User: The target is (3R)-3-hydroxyacyl-CoA dehydrogenase from Ixodidae.

Target sequence: MSLSGRLAVVTGGASGIGKAVCHALAALGAQVVVADINLDGATEVARSLPGSSSHTSVFLDVGYTESVEQLFAKIKESESVPVSIVVNCAGVPSLTPIVDTTDEEFDKVIQINLKGTFLVTRAAARAMMESAVADAVIVNIASILGKSGLINCSAYSASKGAVIALTKSVAQELAPHGIRCNAVLPGLTQTPMVSALSEEEEQMFVARTPLGRVGQPEEIAQAIAFLCCPSSSYVTGAALEVTGGYCM

Starting nanobody, numbered sequentially: QVQLQESGGGLVQPGGSLRLSCAASGFSFLFSRMSWVRQAPGEGREWVSSIRLWLGLIYYDDSVKGRFTIARDNVKNTLYLLMDSLKSDDTAVYYCTTLRFSFLLLSMSQVWGQGTQVTVSS

Folding the sequences together gives this model.
């Protein structure tokens, strides 16, 4: 599989799954724009990427329209290759009983996970349609919790369920323009969020996972990379579970 | 194991300032809900301020809003309470506390520090 000649934008690219996605796409020959609110971390990731492409880092707060618009304007002005791959990995966790979840916490989770995905997707669609790119792809990172829920994760689960629905609607609208849009639903994955679990709690979730282990960010990134490649040309509107069988 | 240790209390005149510290260990500081709570002699515990560290959301009781500031150092896993314009009725033992959900017990549990005394007197 090759992504040579492609320009990709990865939100949340400074850490976790987003960092692994940046590496996977660059290893396939894509030029990567690493977008994150942590600009220093994004810059470090961009420098670490394989290949001869000039990978870049850009500040991005996905929750704000102006920040998203500035990102795409900067890319249009500074890059000769139009964006043809966008991966939405930016997101925030929430673990709070529903009766204790403040309006502010709920709004922040929705602003980043849902509105942020919407804003980047909308800007990506506009840019891809304006440049008439062939084989354009948008991949949104939801969560298996968007389908199953989990105790004390109501705001997070709601936000990720909405990303799944958003993805399916966008996929239908953009298909006539040669743009595919899919969601990936990770399960238990070795990330900073999983590091917050006690060893006993981690083993509890592992016991419910048929493959019997925590997934690695690189394993999620490989599924995302497949969805970015021509080999997935008939896949659009999908909600792909990458969970080791958790909540199947 | 989860441990919280407060420091920085002391005797101060009205209008003065203090900075309390809470050193945290044994849990993921960045993904925690942390609070400052105080208890005056003969009184119940009174919530002062809270932070949702991963979201940067900060809350204050009305009696301290504008005078107290909650802050953190994610490298040192330390929570702070910067107290300005102190009044005699701010005299209390100040505790830091964290509220954690256990997937094993399906319940919330609360861990408390030992407390640090703040005395505001003329």
């Amino acid at each position: 599989m090759s992504l040579s000649g492609r320009l990709a934008v990865v939100t949340g690219g400074a850490s976790g799954i987003g960092k692994a996605v940046c590496h996977a796409l660059a290893a396939l020959g894509a030029q990567v724009v690493v977008a994150d609110i942590n600009l220093d971390g994004a810059t470090e990731v961009a420098r670490s990427l394989p290949g001869s492409s000039s990978h870049t880092s850009v500040f991005l707060d996905v929750g704000y329209t102006e920040s998203v618009e500035q990102l795409f304007a900067k890319i249009k002005e500074s890059e000769s290759v139009p964006v043809s791959i966008v991966v939405n990995c930016a997101g925030v966790p929430s673990l709070t009983p529903i009766v204790d979840t403040t309006d502010e916490e709920f709004d922040k989770v929705i602003q980043i996970n849902l509105k942020g995905t919407f804003l980047v997707t909308r800007a990506a669609a506009r840019a891809m349609m304006e440049s008439a790119v062939a084989d354009a792809v948008i991949v949104n990172i939801a969560s298996i919790l968007g389908k199953s829920g989990l105790i004390n994760c109501s705001a997070y689960s709601a936000s990720k369920g909405a990303v799944i629905a958003l993805t399916k609607s966008v996929a239908q609208e953009l298909a006539p323009h040669g743009i595919r849009c899919n969601a990936v639903l990770p399960g238990l994955t070795q990330t900073p969020m999983v590091s917050a679990l006690s060893e006993e709690e981690e083993q509890m979730f592992v016991a419910r996972t048929p493959l019997g282990r925590v997934g690695q960010p690189e394993e999620i990134a490989q599924a995302i990379a497949f969805l970015c490649c021509p080999s997935s040309s008939y896949v659009t509107g999908a909600a792909l579970e990458v969970t080791g069988g958790y909540c199947m | 194991q989860v441990q919280l240790q407060e420091s920085g209390g002391g005797l101060v005149q009205p209008g003065g300032s203090l900075r309390l510290s809470c050193a945290a260990s044994g849990f993921s500081f960045l993904f925690s809900r942390m609070s400052w709570v105080r208890q005056a002699p003969g009184e119940g515990r009174e919530w002062v301020s809270s932070i949702r560290l991963w979201l940067g959301l900060i809350y204050y009781d009305d009696s301290v809003k504008g005078r107290f500031t909650i802050a953190r150092d994610n490298v040192k896993n330390t929570l702070y309470l910067l107290m300005d314009s102190l009044k005699s009725d701010d005299t209390a033992v100040y505790y830091c506390t964290t509220l954690r959900f256990s997937f094993l017990l399906l319940s919330m549990s609360q861990v408390w520090g030992q407390g640090t005394q703040v005395t505001v007197s003329s």

Expert: All structures and binding outcomes here are computed predictions, with no measurements behind them.

User: What do the binder swaps S102G and L104G do?

Expert: They are predicted to boost binding. In CDR3, S102 only grazes target E201, while L104 rests against target E200, E201 and M204. With glycines the pose shifts, and the backbone hydrogen-bonds to the target, G102 to N152 and G104 to I151. Removing the side chains may let the main chain settle against this target loop. Binder R100 also gains a bond to the backbone of target A196, while binder W54 loses its bond to target P93. This design becomes the template for further swaps.

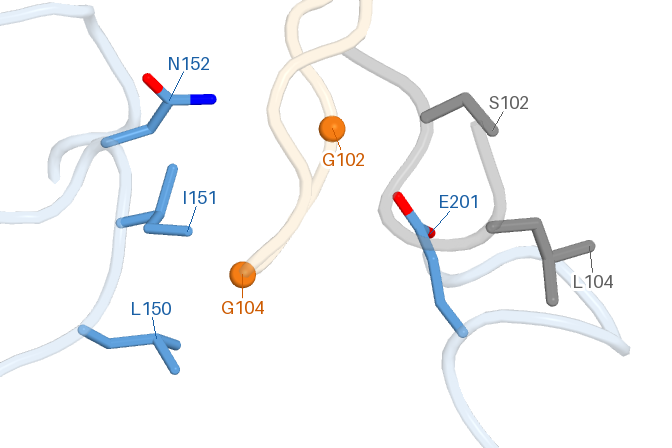
S102G and L104G near target L150, I151, N152 and E201, with the old binder overlaid on the new pose, old side chains gray, new ones orange and target residues blue. Each close-up shows one of several predicted models, with close polar atoms joined by dashes; the text goes by what most predictions agree on, which may be fewer bonds.

User: What about R52Q with F101Y?

Expert: Predicted affinity is higher. In CDR2, R52 now hardly reaches target E105, whereas Q52 hydrogen-bonds to it. In CDR3, Y101 keeps the phenylalanine's contact with target P97, adds T96 and hydrogen-bonds to D100. Both swaps seem to put a neutral donor within reach of a carboxylate, so neither earns the credit alone. Both join the template.

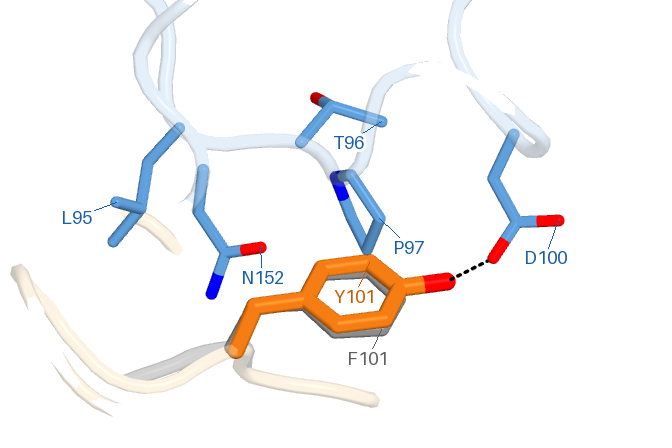
F101Y beside target T96, P97 and D100.

User: How do Y101F and G104F fare?

Expert: Predicted binding is sharply reduced, so the template stays. F101 still lies against target T96 and P97 but has no hydroxyl to bond with D100. F104 reaches target L150, M204, F205 and R208, giving up the backbone bond to I151. The added nonpolar contact apparently fails to repay the lost hydrogen bonds.

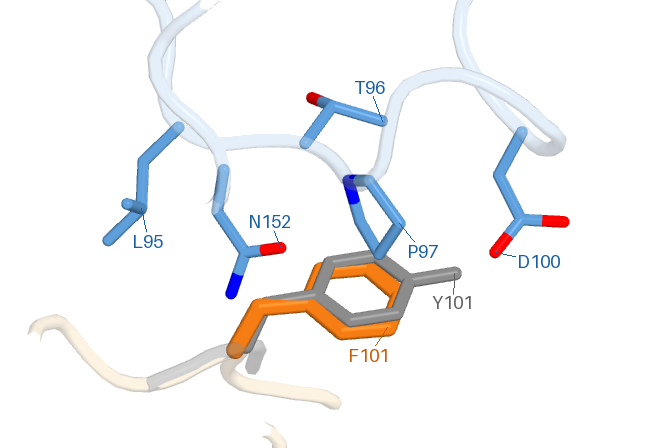
Y101F beside target T96, P97 and D100.

User: And F31V with Q52K?

Expert: This design is predicted to bind worse than the template. In CDR1, F31 spans target P93, L95, M193 and A196, a nonpolar patch with which the smaller valine keeps no stable contact. K52 replaces a hydrogen bond to target E105 with a salt bridge, but binder R33 loses its own bridge to that glutamate. Either the uncovered patch or competition for E105 could be responsible.

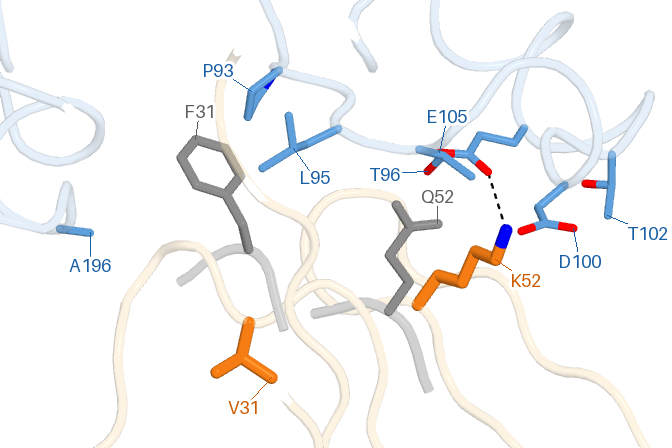
F31V and Q52K with target P93, L95, E105 and A196.

User: What happens with L30F and W54A?

Expert: Predicted binding is essentially unchanged, and the template is kept. In CDR1, L30 meets only target A196, while F30 also covers P93, P192 and M193. In CDR2, alanine gives up most of the tryptophan's contact with target P93. A gain may offset a loss, or both may matter little.

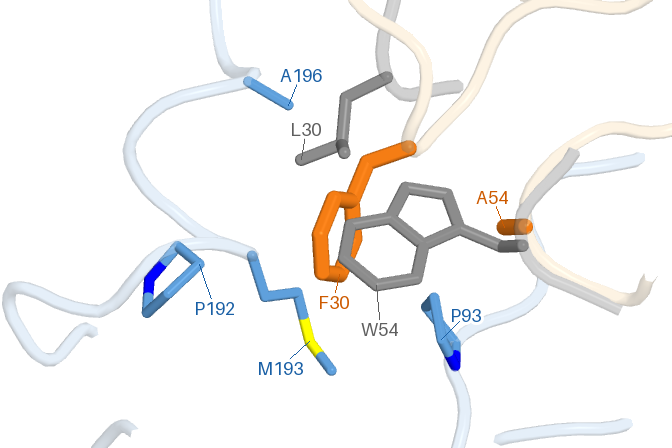
L30F and W54A near target P93, P192, M193 and A196.

User: What about L30I and L106P?

Expert: Predicted affinity is about the same, so neither is adopted. Binder residue 30 trades target A196 for P192, and in CDR3 the proline only brushes target I151, which L106 leans on. These contacts appear open to some variation.

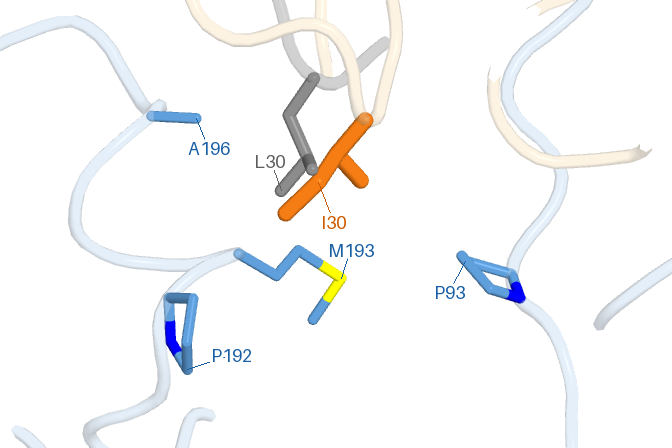
L30I near target P93, P192, M193 and A196.

User: How does L55V with R100T compare?

Expert: The pair is expected to hurt binding. In CDR2, L55 fits among target V92, E105, K108 and V109, and the shorter valine retains only V92. In CDR3, R100 bonds to the backbone of target A196 and pairs with E201, while threonine makes no lasting contact. Lost reach at both positions, plus the lost charge, probably explains the decline.

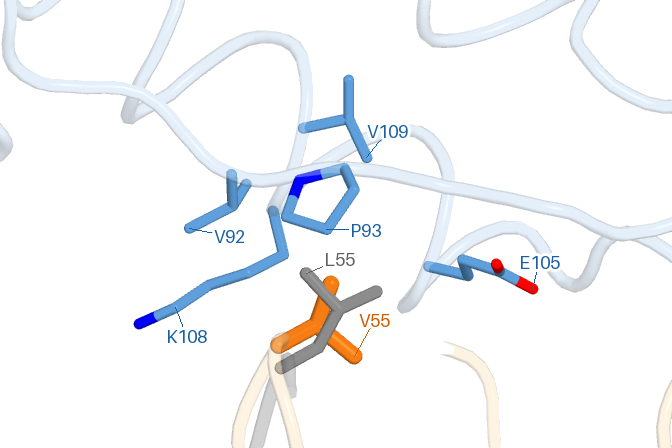
L55V among target V92, E105, K108 and V109.

User: What do Q52N and Y101N do?

Expert: They are predicted to diminish binding greatly. N52, a methylene shorter than glutamine, loses the hydrogen bond to target E105. N101 abandons target T96, P97 and D100 and merely skims E201. Binder R100 also loses its bond to target A196. A polar group seems useful here only if its side chain is long enough to deliver it.

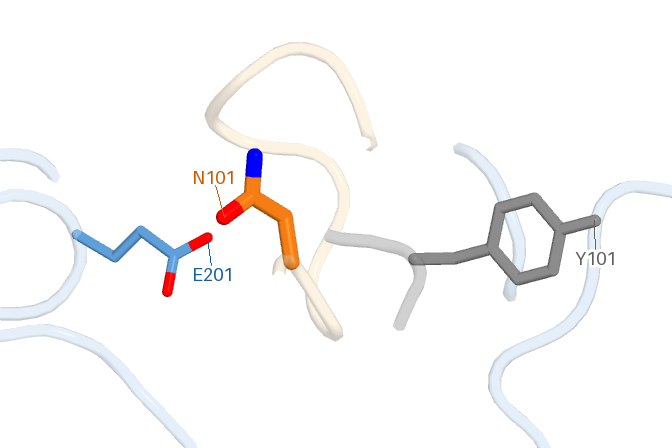
Y101N near target E201, with the old binder overlaid on the new pose.

User: And S28I with F103R?

Expert: Predicted affinity is far lower than the template's. In CDR1, I28 firms up the serine's faint contact with target A196. In CDR3, however, F103 nestles among target L95, L150, C153, L197, E201 and F205, with its backbone bonded to E201. Arginine only grazes target S198, E200 and E201, and binder Y101 loses its bond to target D100. A charged side chain probably suits that largely hydrophobic pocket poorly, though the swaps are not separated.

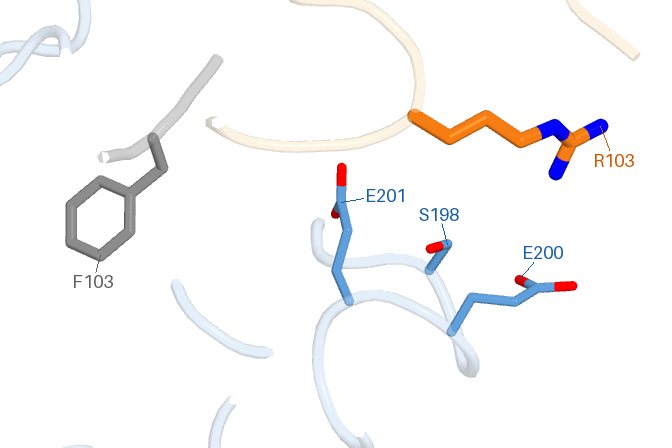
F103R near target S198, E200 and E201, with the old binder overlaid on the new pose.

User: What comes of S28M and L57R?

Expert: This design is predicted to bind much worse. M28 reaches target P93 and M193, where serine only brushes A196. In CDR2, L57 lies along target E104 and E105, while arginine forms a salt bridge with E104 and leaves E105. Meanwhile binder F31 loses target L95 and M193 and picks up V92. Methionine may crowd F31 off its patch, but the arginine could also contribute.

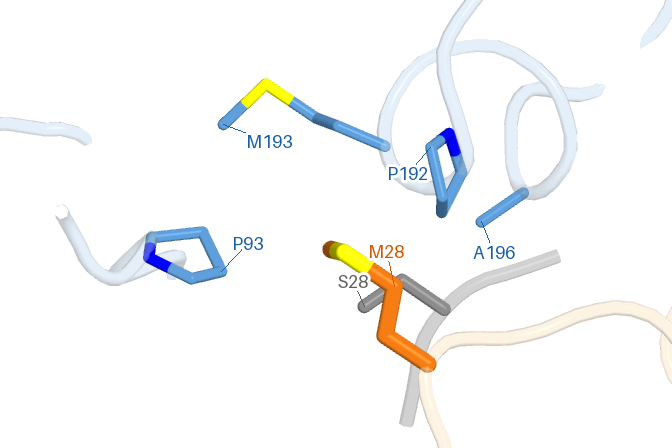
S28M near target P93, P192, M193 and A196, with the old binder overlaid on the new pose.

User: How about R33Y and R100L?

Expert: Predicted binding is strongly reduced. In CDR1, R33 hydrogen-bonds to target T96 and forms a salt bridge with E105, while binder R100 holds target A196 and E201. Neither replacement keeps a stable contact. This suggests that the acidic target residues favor long, positively charged partners at these positions, although each arginine's share is unknown.

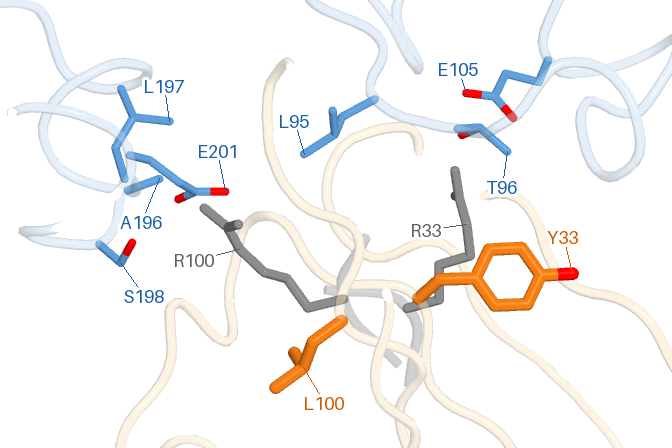
R33Y and R100L with target T96, E105, A196 and E201.

User: What do G102S and G104F do?

Expert: They are expected to hurt binding. S102 keeps the backbone bond to target N152 and adds a hydrogen bond to E201. F104 again exchanges the backbone bond to target I151 for contact with L150, M204, F205 and R208, and binder F31 slips off target L95 and A196. Both designs containing F104 fall behind, which hints that bulk here disturbs how the binder sits, though neither isolates it.

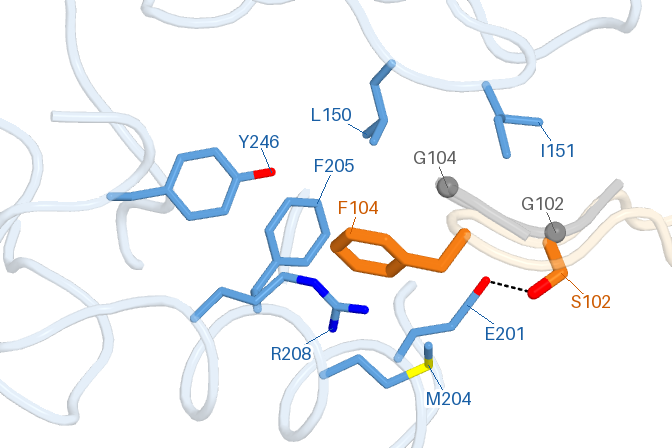
G102S and G104F with target L150, I151, E201, M204, F205 and R208.

User: And L55M with F103N?

Expert: Predicted affinity is much lower. M55 keeps target E105, K108 and V109, trading V92 for S94. N103 leaves the phenylalanine's pocket and scarcely meets target E200 and E201, and the pose shifts. As with F103R, the emptied hydrophobic pocket is the likelier cause.

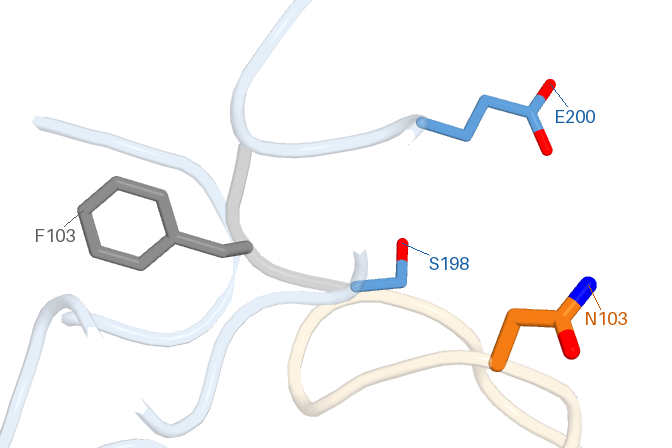
F103N near target S198 and E200, with the old binder overlaid on the new pose.

User: How do L57Y and L106Y fare?

Expert: They are predicted to diminish binding substantially. Y57 stays against target E104, bonds to its backbone and trades E105 for K108. Y106 rests on target I151, just as leucine does. The contacts do not explain so large a drop.

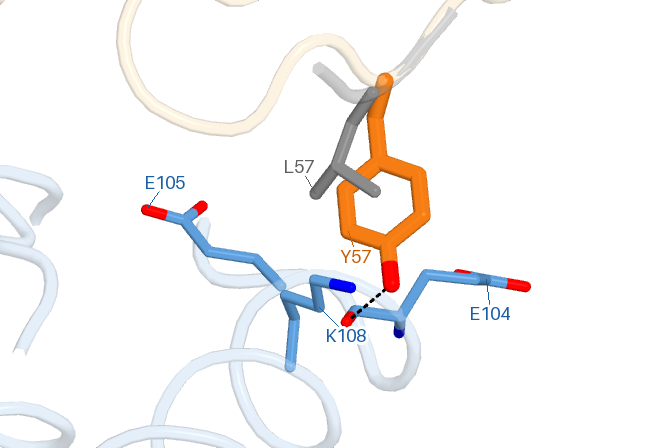
L57Y beside target E104, E105 and K108.

User: Which design is best overall?

Expert: It is the template carrying R52Q, F101Y, S102G and L104G. It is predicted to bind far better than the starting nanobody, and its interface is modelled with confidence.

Final sequence: QVQLQESGGGLVQPGGSLRLSCAASGFSFLFSRMSWVRQAPGEGREWVSSIQLWLGLIYYDDSVKGRFTIARDNVKNTLYLLMDSLKSDDTAVYYCTTLRYGFGLLSMSQVWGQGTQVTVSS

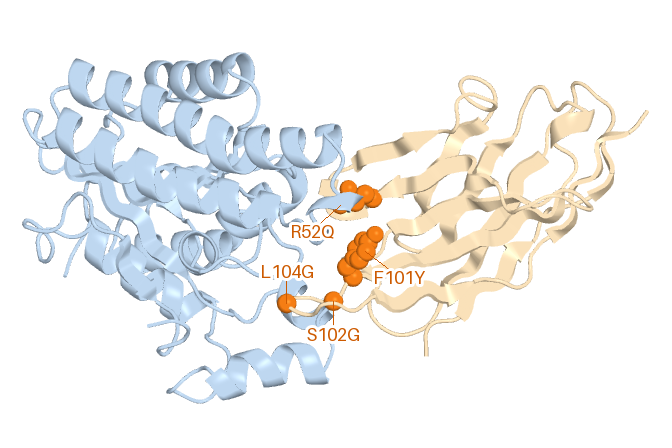
The whole final complex, with the target pale blue, the binder pale orange and side chains that differ from the start as orange spheres.

User: What does this target want from a binder?

Expert: The swaps come in pairs, so preferences at single positions are inferences. The predictions favor large nonpolar anchors: binder F103 in the pocket lined by target L95, L150, L197 and F205, binder F31 over target P93, L95, M193 and A196, and binder L55 against target V92 and V109.

Around these, they favor side chains that reach the target's acids: binder R33 and Q52 to target E105, binder Y101 to target D100, and binder R100 to target E201. Glycines at binder 102 and 104 appear to suit backbone bonding to target N152 and I151.

Binder positions 30 and 54 look more tolerant, while leucine remains the safest choice at 57. The predictions argue against polar or charged residues at binder 103, bulk at 104, and shortening the anchors or hydrogen-bond donors. Extra contacts alone are a poor guide, since several designs gain a salt bridge or hydrogen bond and are still predicted to bind worse.